Designing a nanobody against ribosomal protein bS6m

The binding site on the small ribosomal subunit protein bS6m poses a mixed chemical problem. Its strands display hydrophobic side chains among charged ones, so a binder must cover the oily surface while compensating any charges it takes out of water. Every structure and binding outcome here is computed, and none has been checked by experiment.

Target sequence: MPRYELALIVKAMQRPDTAAALRRTIEALMERGAVVRNLENLGEKNLPFRIFKHNQRHSRGGYFLVDFEAPPTLIPSMLDYLGRDIDVVRPTILKRQPVRTTAEECAGMGQPDYEAKFQSKRK

Starting nanobody: EVQLVESGGGVVQPGGSLRLSCAASGFILEDYVMSWVRQAPGKGPEWVSSILDKYGITLYADSVKGRFTISRDNSKNTLYLQMNSLRPEDTALYYCAKELMGYGEIDYSSQGTLVTVSS

Computed backbone of the complex, before any changes:
Amino acid sequence: MPRYELALIVKAMQRPDTAAALRRTIEALMERGAVVRNLENLGEKNLPFRIFKHNQRHSRGGYFLVDFEAPPTLIPSMLDYLGRDIDVVRPTILKRQPVRTTAEECAGMGQPDYEAKFQSKRK
Amino acid sequence: EVQLVESGGGVVQPGGSLRLSCAASGFILEDYVMSWVRQAPGKGPEWVSSILDKYGITLYADSVKGRFTISRDNSKNTLYLQMNSLRPEDTALYYCAKELMGYGEIDYSSQGTLVTVSS
Repeated sequence: MPRYELALIVKAMQRPDTAAALRRTIEALMERGAVVRNLENLGEKNLPFRIFKHNQRHSRGGYFLVDFEAPPTLIPSMLDYLGRDIDVVRPTILKRQPVRTTAEECAGMGQPDYEAKFQSKRK
Repeated sequence: EVQLVESGGGVVQPGGSLRLSCAASGFILEDYVMSWVRQAPGKGPEWVSSILDKYGITLYADSVKGRFTISRDNSKNTLYLQMNSLRPEDTALYYCAKELMGYGEIDYSSQGTLVTVSS
């Protein structure tokens, strides 16, 4: 199955509510036949732009990365589901490039190195 | 070299329509999350809309949903924002942005085109 990354921004909430939103997300992925490979909590951060969603303007959010494998046909349905979740500010799913684990998949649960990709150019 | 060049801004009356364009060079639009962001006078940047990679799935801020339509033409490597039913609160500098892996971080952005909605 192709490999994807879900970049999930949830609204700023107390930890139990944030954990519940994340649990719903993981369960929805697995119910649709996804295989979850990694989950990373990047913490609560200032958004680089405000997002008006679910009748609120959000300037902060909780960031999570979910690394999973799924049939491509499930991606639109998963994005639609997440867009309706009142605790989800913005879901983004991108296809990952082929796994880079030292020429094989048996390198274990490799941590994605996304820090180098957080840089942005000013206009 | 990555470049994003936008056009189509101007002055329009409330209820009017505009179509913004953002031509990209140096990368293939459909491989990335592309976004429209606006900045009203005296305010910080606000996300308007995104179109995801080759799936073409669109996301909208609630403030513009139903009035704005994001699209792209892959043969011209160009992103569009069709803005209908414009309101005075839509007045802002609009720019397009290439996001870094969809984390909401901007990799490259255009200079922006001014949209003014006033009677």

Residues are numbered sequentially along each chain, without an antibody numbering scheme. In the starting model, the nanobody's framework meets the target around F49 to F52, while its variable loops, the CDRs, lie over target residues including A7, L65, R90 and L94. Each round mutates the current lead, the best design so far, and only improvements are carried forward.

1. M101W enlarges a CDR3 methionine that rests against target K117. The variant is predicted to bind about as strongly as the current lead. Tryptophan keeps the same partner, so its extra surface apparently adds little.

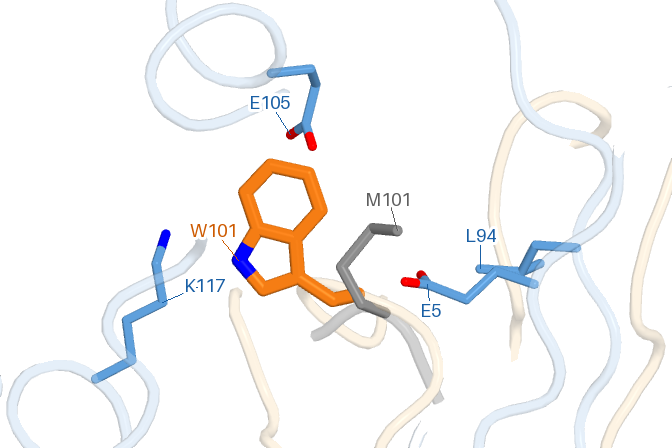
M101W, with the old side chain in gray, the new one in orange, and target E5, L94, E105 and K117 in blue. These views use one predicted model apiece and draw its polar contacts as dashes; the text follows the consensus of the predictions, so the two can differ.

2. E99Y replaces a CDR3 glutamate that forms a salt bridge with target R90. Under this mutation, predicted binding is far worse. No reliable pose emerges, leaving the lost charge pairing as a likely cause, although the ring's bulk could also matter.

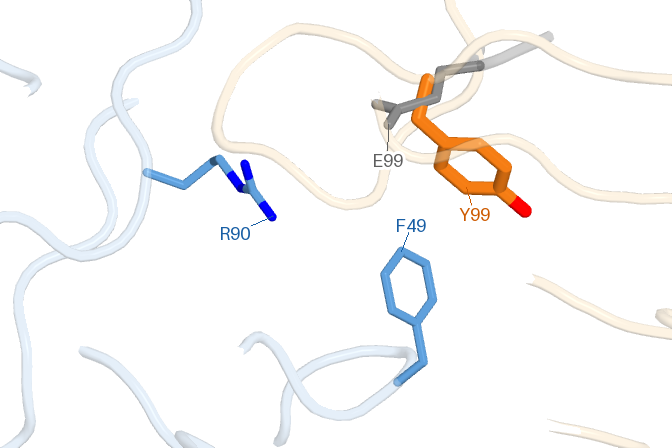
E99Y with target F49 and R90.

3. K54S shortens a CDR2 lysine that has no consistent target contact. The mutation is expected to strengthen the complex, and it joins the current lead. Serine finds no steady partner either, and binder Y103 loses its contact with target F118, so the contacts do not explain the gain.

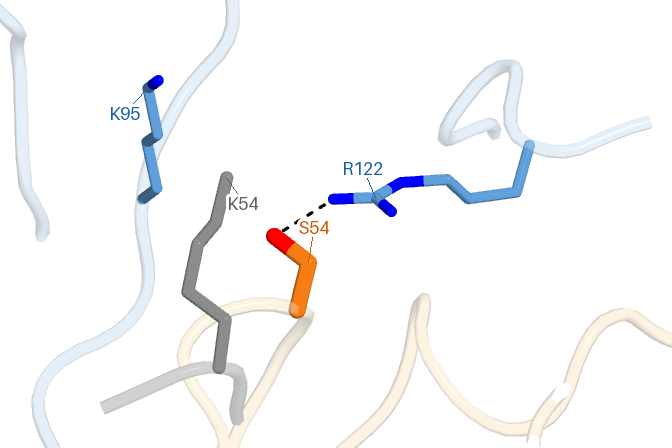
K54S with target K95 and R122.

4. Here S50D is examined, at the base of CDR2, where serine hydrogen-bonds to target R90. Modelled binding is greatly diminished, and the variant cannot be placed with confidence. An acid beside arginine looks attractive, but this spot may require a small, neutral group.

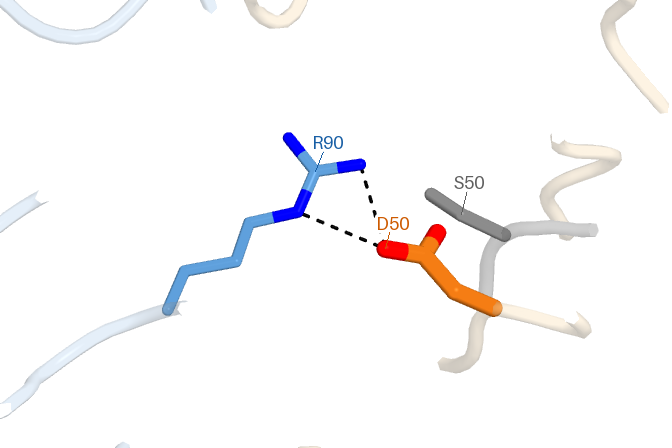
S50D with target R90.

5. M101L changes the CDR3 methionine, which now only grazes target E5, A7 and L94. In the prediction, this variant seems to bind about as strongly as the current lead. Leucine brushes target A7 and L94, and binder Y55 gains packing and a hydrogen bond with target Y4, without evident net benefit.

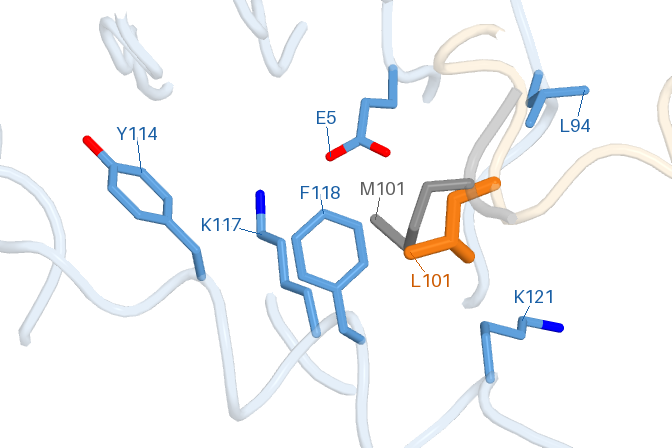
M101L with target residues including E5, L94 and K117.

6. I28L rearranges the branching of a CDR1 side chain with no lasting target contact. Under I28L, computed binding is essentially unaffected. Leucine is equally unengaged, which probably explains the indifference.

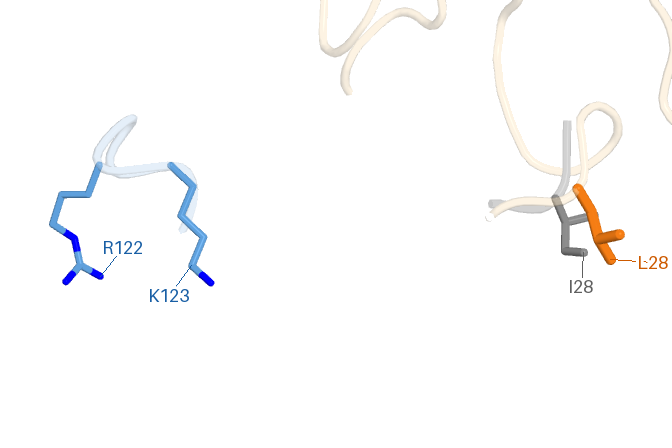
I28L with target R122 and K123.

7. E30Q neutralizes a CDR1 glutamate that lacks a regular partner on the target. It is expected to leave the complex about as stable as before. Glutamine acquires no partner, suggesting that this charge matters little to the interface.

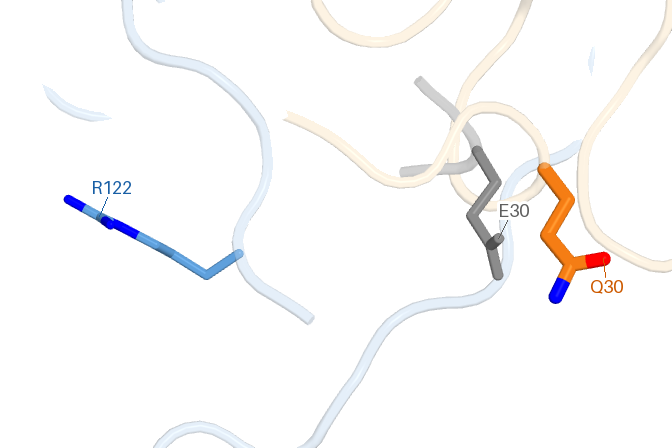
E30Q with target R122.

8. This round examines V33A, trimming a CDR1 valine that lies against target T92 and L94. Predicted binding is diminished. Alanine only just reaches target L94 and is probably too short to fill the space that valine occupies.

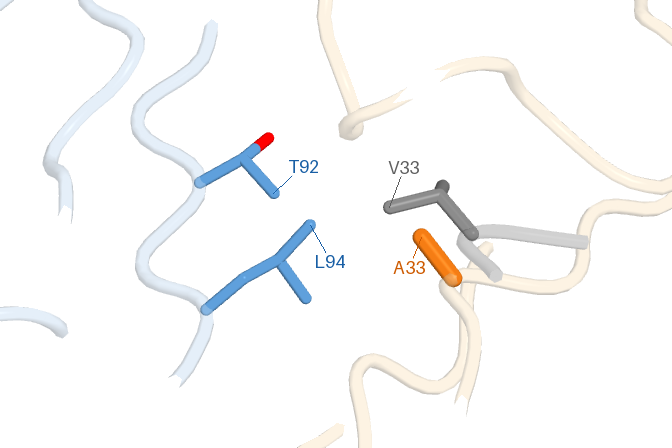
V33A with target T92 and L94.

9. E99Q turns the CDR3 glutamate paired with target R90 into an amide of similar shape. The variant is predicted to bind far less strongly than the current lead, and it yields no trustworthy pose. Since both glutamine and tyrosine fare badly, the negative charge is probably what this position needs.

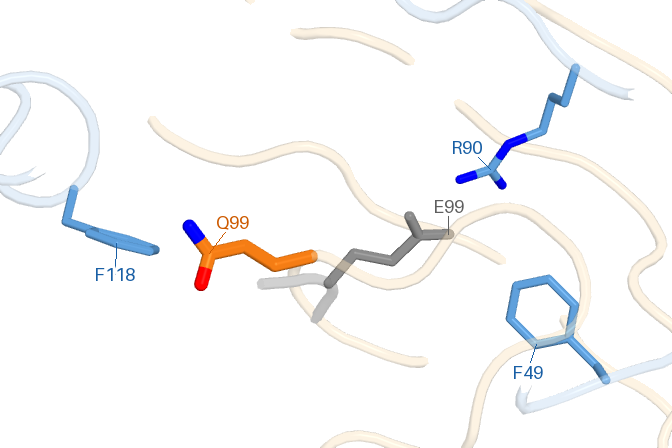
E99Q, with the variant laid onto the earlier design's pose beside target F49, R90 and F118.

10. D31R reverses the charge of a CDR1 aspartate with no persistent target contact. Under D31R, modelled binding is about the same. Arginine also stays unengaged, and together with rounds 6 and 7 this suggests that the early part of CDR1 contributes little.

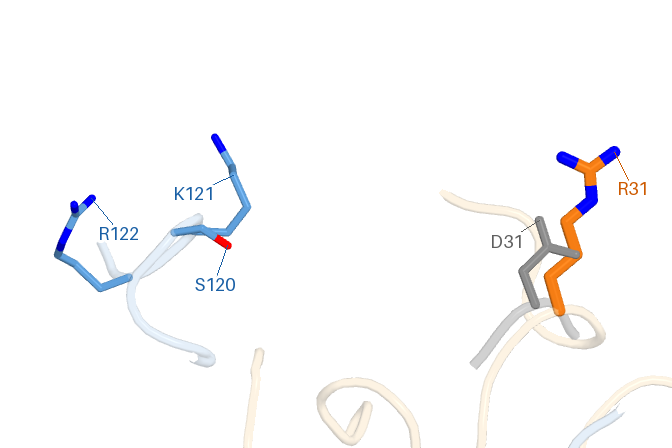
D31R with target S120, K121 and R122.

11. Y103F removes the hydroxyl from a CDR3 tyrosine that sits against target A7, L42, Y63 and L65 and hydrogen-bonds through its backbone to Y63. The mutation is expected to strengthen the complex and is kept alongside K54S. Phenylalanine loses the hydrogen bond but extends the packing to target L8, I9 and F64, probably because a ring without a polar tip settles better into this hydrophobic patch. Elsewhere, binder Y55 engages target Y4, while binder G44 and I106 lose their contacts with target R50 and F49, respectively.

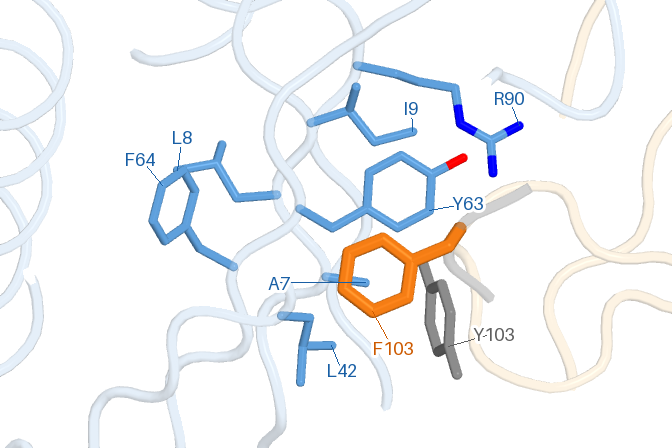
Y103F with target residues including A7, I9, L42 and Y63.

12. Here F103I is examined, exchanging the ring that spans target A7 to I9, L42 and Y63 to L65 for a branched side chain. Computed binding is diminished. Isoleucine contacts only target Y63, through packing and a backbone hydrogen bond, although binder I106 regains target F49. Hydrophobicity alone seems insufficient without the ring's reach and flat face.

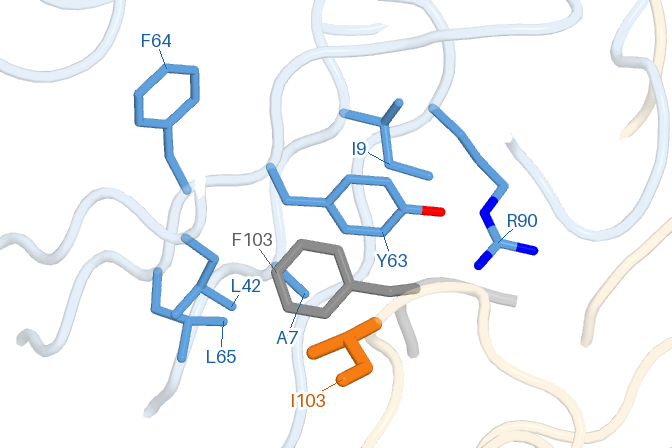
F103I with target residues including A7, L42, Y63 and L65.

13. G102D adds an acidic side chain to a CDR3 glycine whose backbone hydrogen-bonds to target R90 and T92. In the model, the variant seems to bind far less strongly than the current lead. Aspartate lands near target E5 and, among other shifts, binder F103 loses contact with target L8. Charge repulsion is a likely cause, perhaps compounded by crowding where the loop runs close to the target.

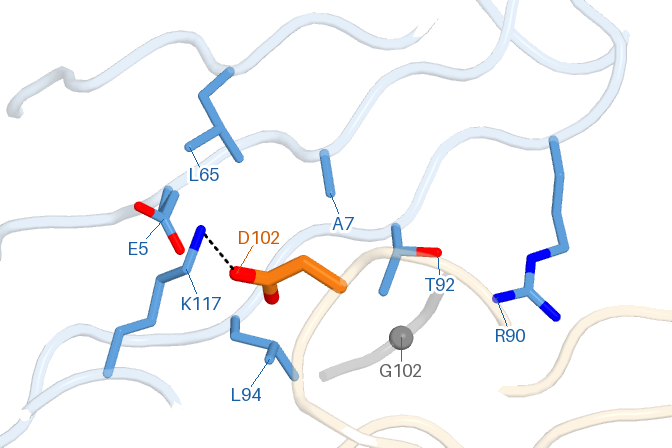
G102D with target residues including E5, R90 and T92.

14. V33Y puts a large ring in place of the CDR1 valine, which now rests on target L94. Under V33Y, predicted binding is far worse. Tyrosine keeps that contact, but binder D53 loses its hydrogen bond to the target K95 backbone, and binder I57 leaves target I75. The ring may displace neighboring CDR2, and with the alanine result this suggests a space sized for valine.

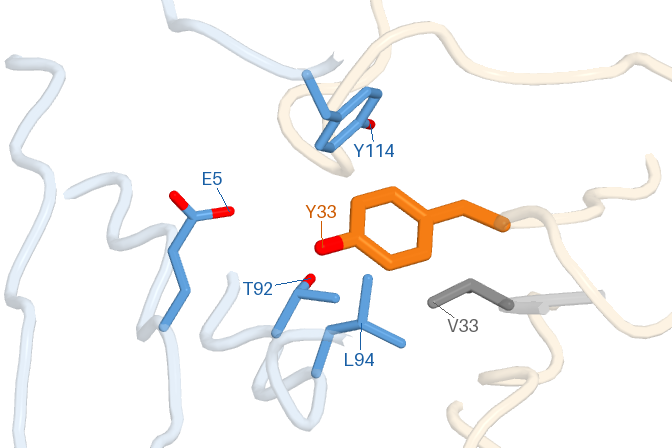
V33Y with target E5, T92, L94 and Y114.

15. L52I moves the branch point of a CDR2 leucine that touches target L79 and T92. It is expected to weaken the complex. Isoleucine keeps both partners, but binder D53, Y55 and I57 lose contacts with target K95, Y4 and I75, respectively, and new contacts elsewhere apparently do not compensate. Branching nearer the backbone may nudge the whole loop.

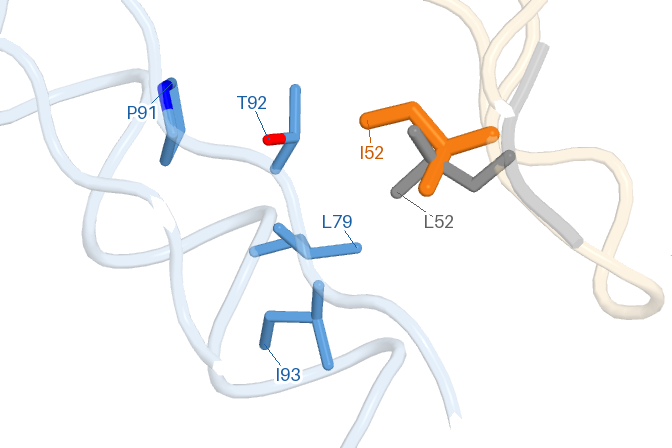
L52I with target L79, P91, T92 and I93.

16. This round examines M101G, removing a CDR3 side chain that only skims target A7 and L94. Predicted binding is greatly enhanced, and the mutation enters the current lead. Glycine itself scarcely meets target L94, but binder D53 now leans on that residue, binder S54 hydrogen-bonds to the target I93 backbone, and binder G44 recovers its bond to target R50. Binder L52 gives up target L79. Because tryptophan and leucine make little difference here, shedding bulk or gaining backbone freedom may be what lets the surrounding residues seat better.

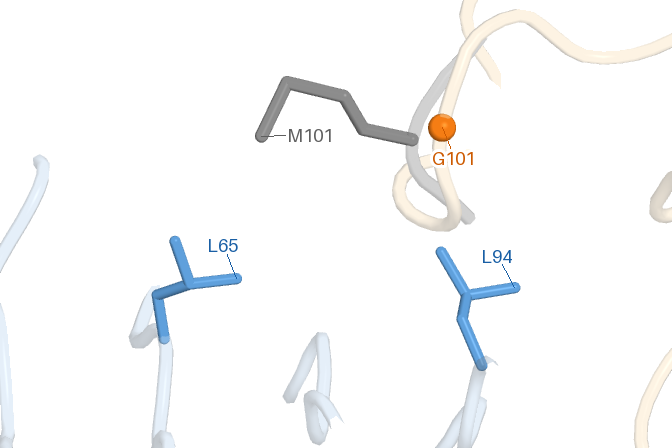
M101G with target L65 and L94.

17. S50R places a long, positive side chain at the base of CDR2, replacing the serine bonded to target R90. The variant is predicted to bind far less strongly than the current lead. The new arginine hydrogen-bonds to target T92 and the P91 backbone but presses against the like-charged R90. Binder V37 and P45 lose target F49, and binder W47 loses target R90. Repulsion and crowding probably both contribute, and since aspartate also fares badly, a small neutral residue seems to fit best.

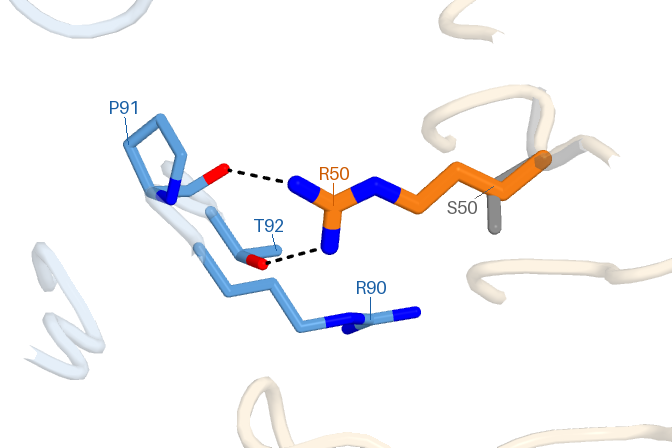
S50R, with the old binder laid onto the new pose beside target R90, P91 and T92.

The best design overall is K54S+M101G+Y103F. It is predicted to bind far better than the starting nanobody, and its interface is modelled with confidence.

Final sequence: EVQLVESGGGVVQPGGSLRLSCAASGFILEDYVMSWVRQAPGKGPEWVSSILDSYGITLYADSVKGRFTISRDNSKNTLYLQMNSLRPEDTALYYCAKELGGFGEIDYSSQGTLVTVSS

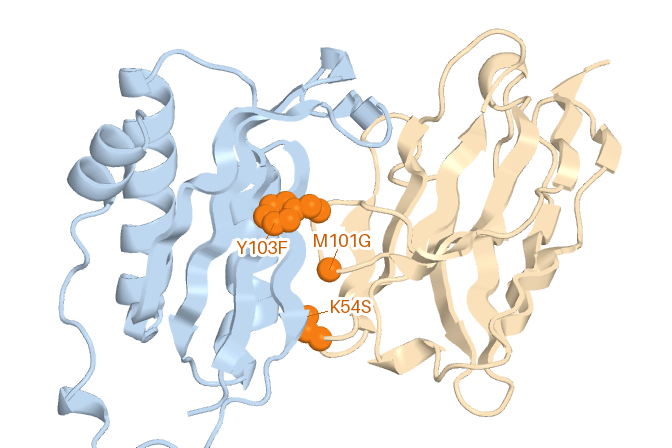
The final complex, with the target in pale blue, the binder in pale orange and the side chains that differ from the start as orange spheres.

For this target, the predictions favor a binder that satisfies target R90 and covers the hydrophobic surface beside it. That arginine is best served by an acid at binder position 99, a small neutral hydrogen-bonding residue at 50, and the backbone of glycine at 102. Phenylalanine at binder position 103 suits the patch around target A7, L42 and L65 better than tyrosine or isoleucine does. The binder also does best with glycine at 101, serine at 54, valine at 33 and leucine at 52, perhaps partly through their effects on neighboring residues.

The rest of the modelled interface is untested by mutation. Binder V37, P45 and W47 cover target F49, binder E46 and D62 pair with target R57 and K53, and binder D53, Y55 and I57 reach the region around target I75 and L94. The predictions argue against neutralizing binder E99, placing charged side chains at 50 or 102, resizing 33 or shifting the branch at 52, and they show little to gain from the substitutions tried at binder positions 28, 30 and 31.